A flat, mixed surface is an awkward thing to bind. The site here belongs to the N-terminal domain of NgoFVII, a bacterial type II restriction endonuclease, one of a class of enzymes that cut DNA. Greasy side chains sit close to charged and polar ones, so a binder must cover the oily parts without stranding its own charges against them, and still offer suitable partners to the charged groups nearby. The binder is a 73-residue minibinder with three helices. Everything said here about structure and binding is computed, from predicted complexes judged at their interfaces; nothing has been measured, and whether any of these designs really binds is unknown.

Target sequence: MKLMLSQDSDGELSGLYKRVFQNAIELFIVTAFLTEWDDSLKLNSDCRSFRIIIGKDFGITKKGACEKVMGWLPSKRKCQFMAADRIDGFHPKAVFWKENTGRSFAIIGSSNLTRAAFETNYEAIVYCPLSAADYAIAKQWVKKIEAQSLVVSEDWLNKY

Starting binder sequence: NDDANLSSAERVFLRMLRSYLRLSLGRPPVTDEDRRDARAVRRAKREARRDGEGGDIAVVVMRAVREHERAAS

Folding the sequences together gives this model.
Amino acid sequence: MKLMLSQDSDGELSGLYKRVFQNAIELFIVTAFLTEWDDSLKLNSDCRSFRIIIGKDFGITKKGACEKVMGWLPSKRKCQFMAADRIDGFHPKAVFWKENTGRSFAIIGSSNLTRAAFETNYEAIVYCPLSAADYAIAKQWVKKIEAQSLVVSEDWLNKY
Amino acid sequence: NDDANLSSAERVFLRMLRSYLRLSLGRPPVTDEDRRDARAVRRAKREARRDGEGGDIAVVVMRAVREHERAAS
């Protein structure tokens, strides 16, 4: 378990997220808001399960950031970017992933996945390993949220 | 074997996270320990909601850890 502060770590948090995207074969991102996106991130081509689920409450999520994610995703993954449209007060901030070694991990914290959070803001997160059983529970929790979510499409954004 | 390297505090954090996720899934606690963990999480969530932080998983889980440690005296 590790507490991390992005401004104190010379890009330690940004480096962690780069490694997560590079190494994950399963990656589930649940974030309260999306205000920007680092389109230089490279998702592991072997990643067989991927989801980003965002919140839209209070109008903080920006259309431009959503458009960056849509353009960043390959065509086959367009349905893997979703908004928790049917969940009021959606504020969880969590990342769950599994690597090809079979090891599983969580990031639980206050940060949203933004360039500002990686480089300029103080962010507090807990980074920890998960047992296989706990990772399975985390995936079920993400799937429950997914069932209450809609794909972020151009139609969804036009109504946002 | 990442569980073998965890401190006592880290294990309590993971127990509270597990309990939070299970409660969110509607799974009833089974053991007496599960019931104690669930009570700590429920109290932590209620208190976080009063402070406007009830949707923040990190806030709820950290408060539950504090409740667990206080009850364990």
């Amino acid at each position: 378990m590790k507490l991390m502060l992005s401004q104190d770590s010379d890009g330690e948090l940004s480096g962690l997220y780069k490694r997560v995207f590079q190494n994950a074969i399963e990656l589930f991102i649940v974030t309260a808001f999306l205000t920007e996106w680092d389109d230089s991130l490279k998702l592991n081509s072997d990643c067989r399960s991927f989801r980003i689920i965002i919140g839209k409450d209070f109008g903080i999520t920006k259309k431009g950031a959503c458009e960056k994610v849509m353009g960043w995703l390959p065509s086959k993954r367009k349905c893997q970017f979703m908004a928790a449209d049917r969940i009021d007060g959606f504020h969880p901030k969590a990342v769950f992933w599994k690597e090809n070694t079979g090891r599983s991990f969580a990031i639980i914290g206050s940060s949203n996945l933004t360039r500002a959070a990686f480089e300029t803001n103080y962010e507090a997160i807990v980074y920890c390993p998960l047992s296989a059983a706990d990772y399975a529970i985390a995936k079920q929790w993400v799937k429950k949220i997914e069932a209450q979510s809609l794909v972020v499409s151009e139609d969804w954004l036009n109504k946002y | 074997n990442d569980d073998a390297n965890l401190s006592s505090a880290e294990r309590v954090f993971l127990r509270m996270l597990r309990s939070y996720l299970r409660l969110s899934l509607g799974r009833p606690p089974v053991t007496d320990e599960d019931r104690r963990d669930a009570r700590a999480v429920r109290r932590a969530k209620r208190e976080a909601r009063r402070d406007g932080e009830g949707g923040d998983i990190a806030v709820v889980v950290m408060r539950a850890v504090r409740e667990h440690e206080r009850a364990a005296s």

In the starting model, the binder's helix 1 does most of the work. Its F13, L14, L17 and L21 cover a greasy strip of the target that includes I108, V126, C128, I137 and W141. Binder R18 forms a salt bridge with target D134, and I57 and A58 on helix 3 add contacts around target I108. Helix 2 stays away from the target.

The first mutant changes R to L at position 22, on helix 1. Predicted binding is stronger, and the substitution is carried forward. In the parent, the arginine lies against target I137, and the leucine rests on the same residue. A likely reason is that leucine offers this greasy neighbor an uncharged surface, where arginine brings a charge with no partner in the model.

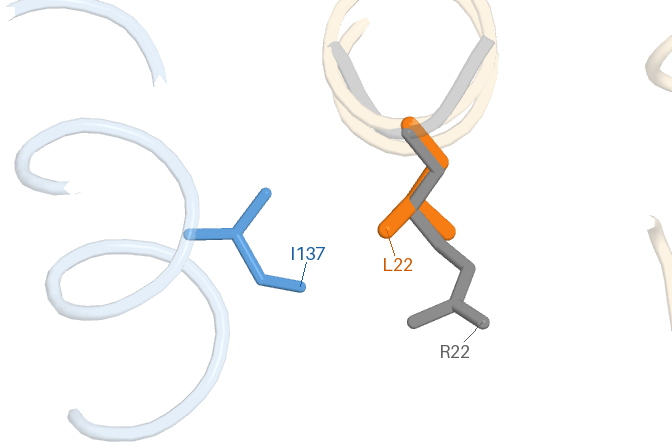
R to L at binder position 22, with the old side chain in gray, the new one in orange and target I137 in blue. Each close-up shows one of several predicted models, with close polar atoms joined by dashes; the discussion ignores those that don't recur across predictions.

The next mutant pairs E to T at position 10 with L to A at position 22, both on helix 1. It ranks far lower, so the parent stays. T10 still touches target M1, as E10 does, but A22 hardly reaches I137, probably because alanine is so much shorter than leucine. Contacts shift elsewhere too: L14 loses M1, R18 loses I137 and L25 loses K144, while I57 gains W141. The two substitutions come together, so the drop can't be assigned to either.

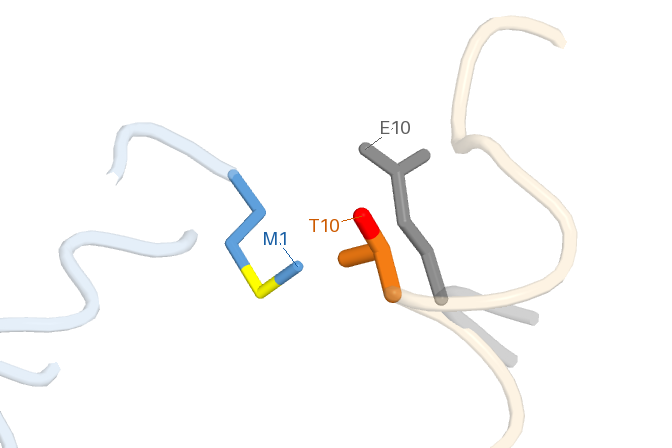
E to T at binder position 10, shown with target M1.

Now D to L at position 3, in the loop before helix 1, is combined with A to S at position 48 on helix 2. The pair is expected to enhance affinity, and both changes are carried forward. D3 only grazes target P129, whereas L3 lies against P129, L130 and S131, and nearby L6 also picks up P129. Position 48 has no steady target contact before or after. The larger greasy side chain at position 3 is the more plausible source of the gain, though the two changes aren't tested apart.

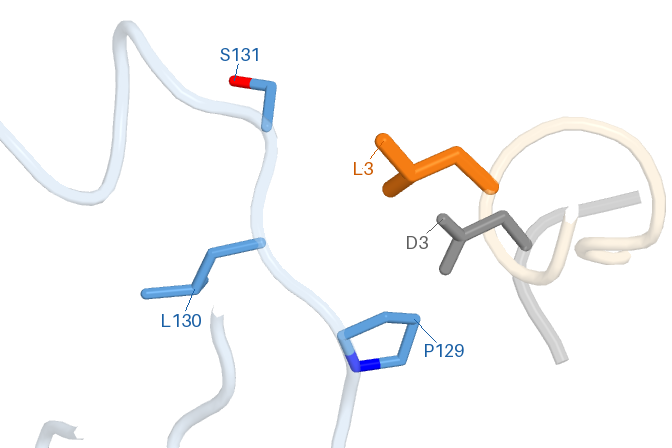
D to L at binder position 3, shown with target P129, L130 and S131.

Two acids are then lengthened: D to E at position 2, in the same loop, and D to E at position 34 on helix 2. Predicted binding is about the same, and the parent is kept. E2 preserves both of D2's contacts, a salt bridge with target R103 and packing against P129. Position 34 has no steady target contact with either residue. Since charge is unchanged at both places, a level result is unsurprising.

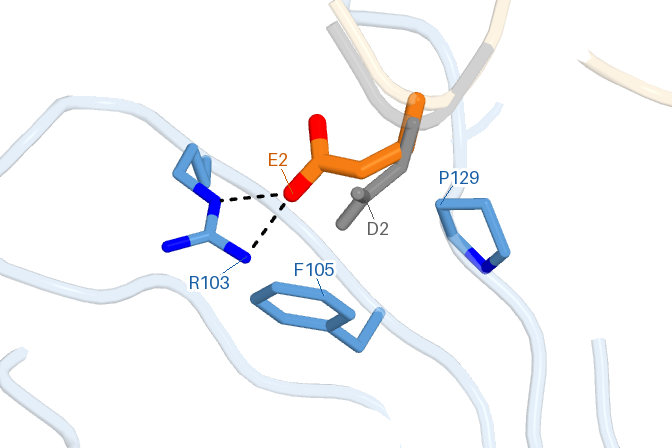
D to E at binder position 2, shown with target R103, F105 and P129.

S to G at position 24, near the end of helix 1, is tried with H to Y at position 68 on helix 3. The mutant ranks level with the parent, which stays in place. The binder's backbone at position 24 hydrogen-bonds to target K144, and it still does so with glycine, as might be expected of a bond that doesn't use the side chain. Position 68 has no steady contact in either version. L6 does lose its contact with P129, with no clear effect on the ranking.

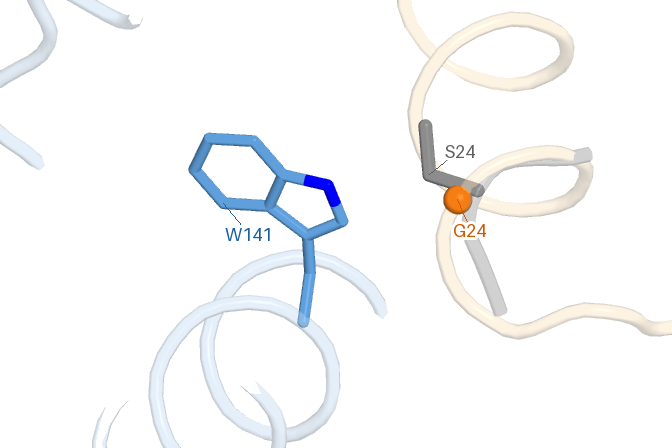
S to G at binder position 24, shown with target W141.

The following mutant carries F to M at position 13 and Y to R at position 20, both on helix 1. Predicted binding is weaker, and neither change is kept. F13 packs against target M1, I108 and V126; M13 holds M1 and V126 but trades I108 for C128. Y20 makes only slight contact with W141, and R20 makes none that lasts. V61 gains I108, which doesn't rescue the ranking. Losing an aromatic ring from the greasy strip may matter, but the paired design leaves the cause open.

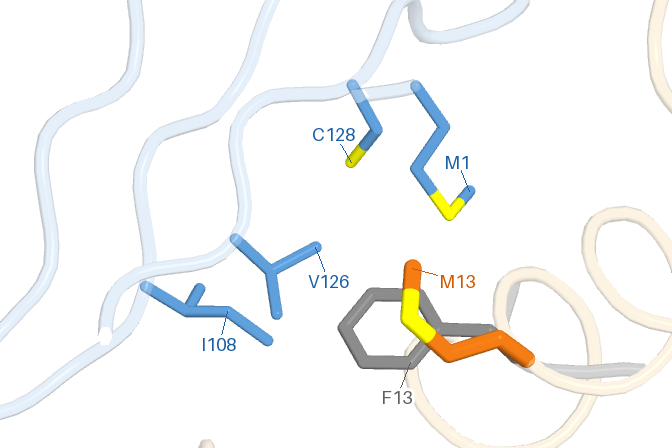
F to M at binder position 13, shown with target M1, I108, V126 and C128.

On helix 3, I to L at position 57 is made alone. It is expected to leave affinity about where it was, so the parent remains. I57 sits against target P92 and I108; L57 keeps I108, gives up P92 and gains W141. The two side chains are equally greasy and similar in size, which probably explains why one can stand in for the other.

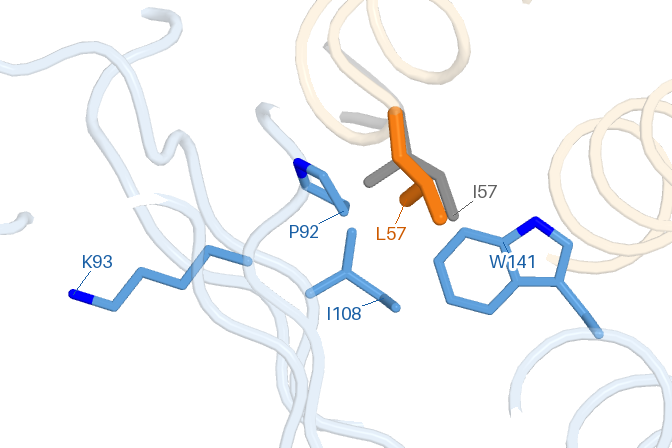
I to L at binder position 57, shown with target P92, K93, I108 and W141.

Next come L to D at position 3 and L to R at position 22, which return both places to their starting residues while S48 stays. This mutant ranks far lower and is dropped. D3 has no steady target contact, so P129, L130 and S131 all lose their leucine partner, and L6 lets go of P129 as well. R22 still lies against I137, but R18 no longer does. The result fits the idea that these edges of the site prefer greasy side chains, without saying how much each position contributes.

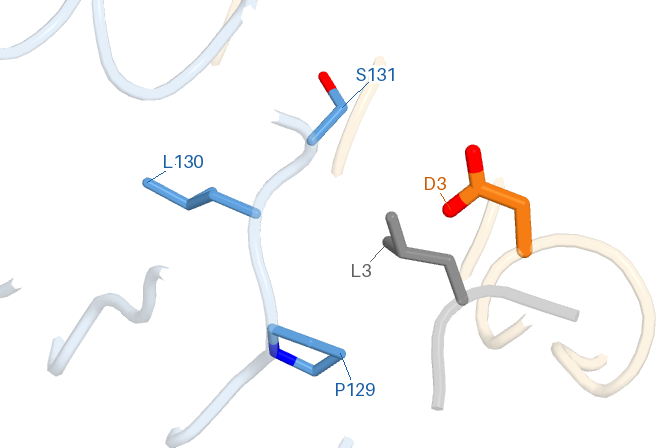
L to D at binder position 3, shown with target P129, L130 and S131.

S to P at position 8, early in helix 1, tests a spot with no steady target contact. Predicted binding is essentially unchanged, and the parent carries on. P8 doesn't touch the target either. Proline can disturb a helix, but the interface contacts here are unaltered.

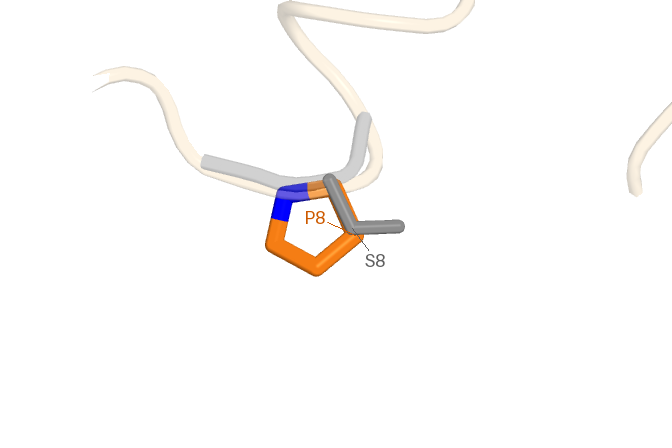
S to P at binder position 8, with no target residue close enough to be drawn.

Two charge changes follow: L to E at position 17, midway along helix 1, and D to K at position 56, in the loop before helix 3. The mutant ranks far lower, and the parent is retained. L17 packs against target I108, while D56 only brushes H91, G109 and S110. With both changes in place, the prediction no longer settles on a trustworthy docking, so there are no new contacts to interpret. An acid facing greasy I108 is a reasonable suspect, but K56 could share the blame.

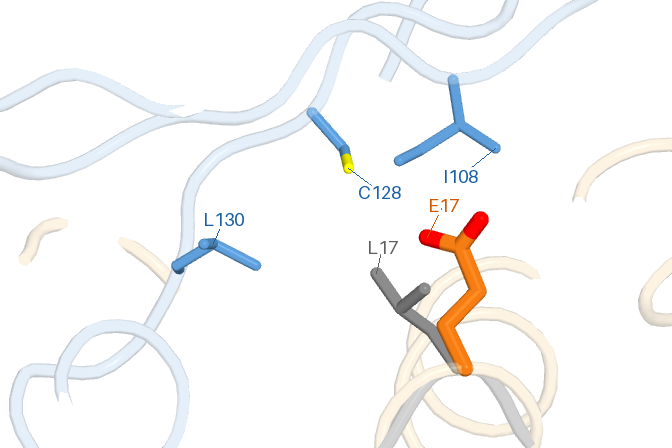
L to E at binder position 17, with the variant laid onto the earlier design's pose and target I108, C128 and L130 shown.

L to F at position 25, toward the end of helix 1, is a single substitution. It is expected to reduce affinity, and the leucine stays. L25 packs against target Q140, W141 and K144; F25 keeps all three and adds I137. The contact list therefore doesn't explain the loss. Phenylalanine's larger, rigid ring may simply fit less well.

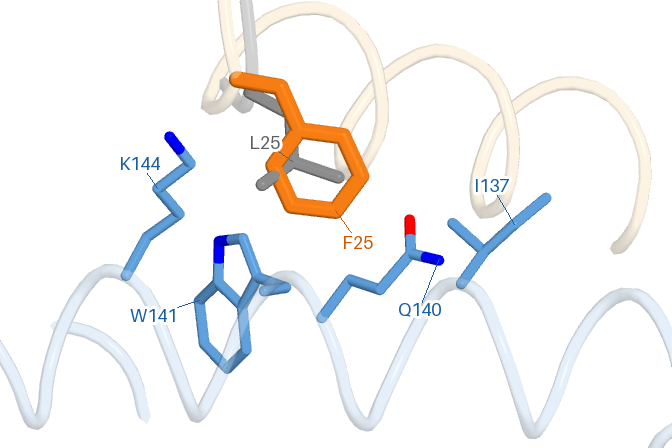
L to F at binder position 25, shown with target I137, Q140, W141 and K144.

The same position is then changed from L to H. Predicted binding is far weaker, and the parent holds. H25 keeps Q140 and K144, and its backbone gains a hydrogen bond to K144, but the contact with W141 disappears. Elsewhere L21 gains F96 and L6 loses P129. Replacing a greasy side chain with a polar one beside tryptophan is a plausible cost, one the new hydrogen bond doesn't appear to repay.

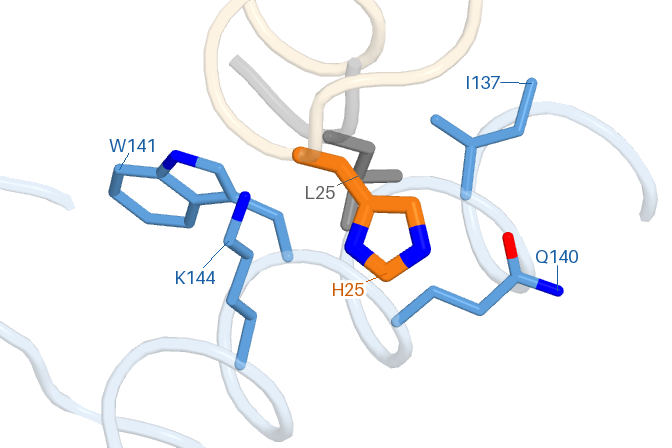
L to H at binder position 25, shown with target I137, Q140, W141 and K144.

Back in the first loop, D to N at position 2 removes a negative charge. The mutant ranks about level with the parent, which is kept. N2 has no steady target contact: the salt bridge with R103 and the packing on P129 both go, and L6 loses P129 too. The salt bridge seems to add little to the predicted binding, perhaps because it lies at the margin of the interface.

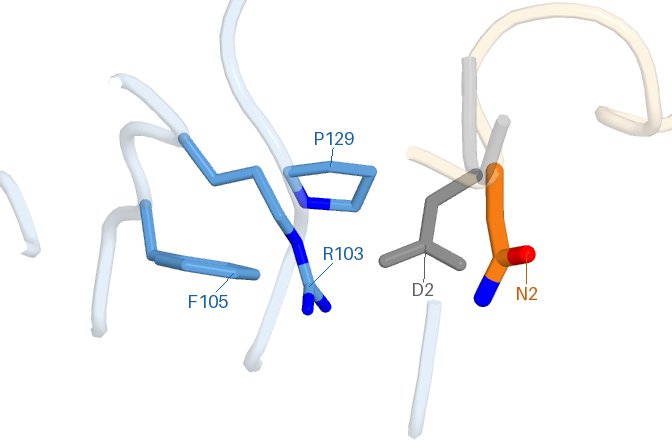
D to N at binder position 2, shown with target R103, F105 and P129.

D to E at position 2 now appears without any partner change. Predicted binding again stays about the same, and the parent is unchanged. E2 keeps the salt bridge with R103 and the contact with P129, as its matching charge would suggest.

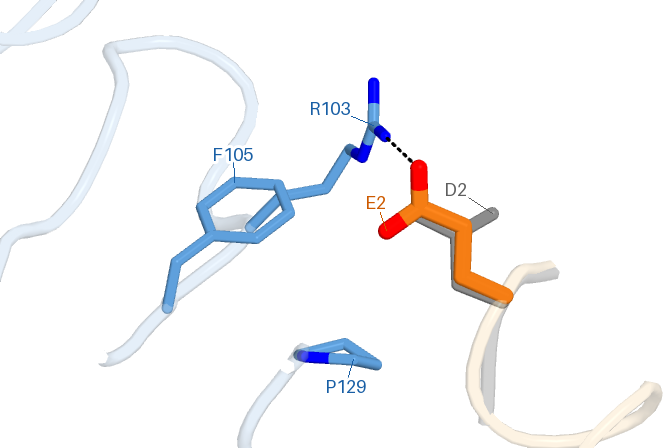
D to E at binder position 2 as a single change, shown with target R103, F105 and P129.

D to M at position 2 swaps the charge for a long greasy side chain. It makes no clear difference to expected affinity, and D2 remains. M2 gives up the salt bridge, keeps P129 and adds F105, while L6 loses P129. Those exchanges may roughly cancel.

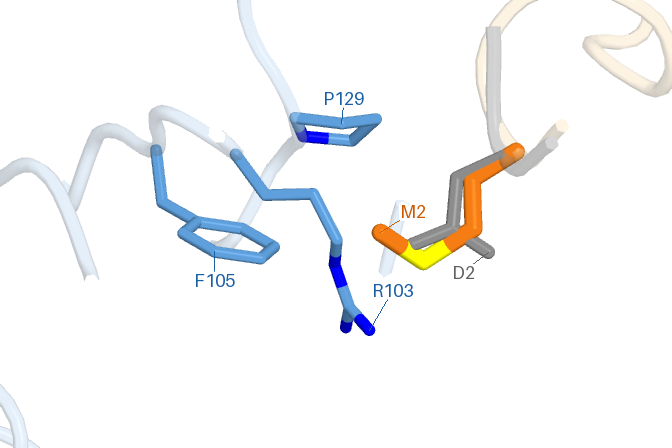
D to M at binder position 2, shown with target R103, F105 and P129.

The last mutant puts acids at neighboring places on helix 1: L to E at position 17 and R to E at position 18. It ranks far lower, and the parent stands. In the parent, L17 packs against I108, and R18 pairs with D134 while also touching I137. The mutant has no dependable predicted docking, so its own contacts can't be read. E18 would set a negative charge where a positive one had met D134, and E17 would replace a greasy contact; either could contribute.

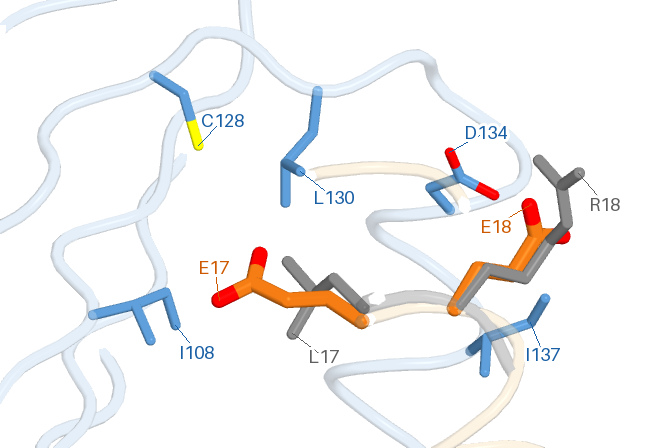
L to E at binder position 17 and R to E at position 18, with the variant laid onto the earlier design's pose and target I108, C128, L130, D134 and I137 shown.

The best design overall is therefore the starting binder with R22L, D3L and A48S, and it ranks far above the start.

Final binder sequence: NDLANLSSAERVFLRMLRSYLLLSLGRPPVTDEDRRDARAVRRAKRESRRDGEGGDIAVVVMRAVREHERAAS

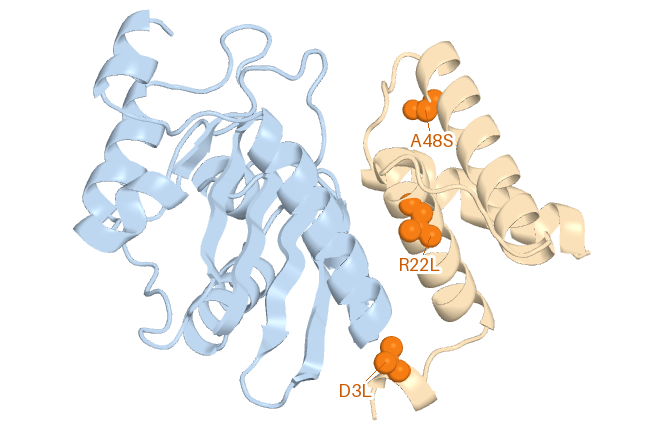
The whole final complex, with the target in pale blue, the binder in pale orange and the side chains that differ from the start as orange spheres.

What the predictions favor is a greasy face on helix 1, with charge placed only where it has a partner. Position 22 suits leucine better than arginine against target I137. Position 25 also favors leucine: phenylalanine and histidine both rank lower when tried alone, so neither greasiness nor contact count is enough by itself. Position 17 seems to need a greasy side chain against I108, since both mutants with glutamate there fare very badly, though each carries a second change. Phenylalanine at position 13 looks worth keeping, with the same caution.

At the loop end, leucine at position 3 appears to suit P129, L130 and S131, although it arrived with A48S. R18 is well matched to D134, and reversing its charge is a risk. Other places are more forgiving: position 57 accepts isoleucine or leucine, and position 2 tolerates acidic, polar or greasy residues despite its salt bridge. L14, L21 and A58 also line the interface, but they were never varied, so their importance rests on contacts alone. Above all, avoid putting acids against the greasy center, and don't assume that an added contact or hydrogen bond will improve predicted binding.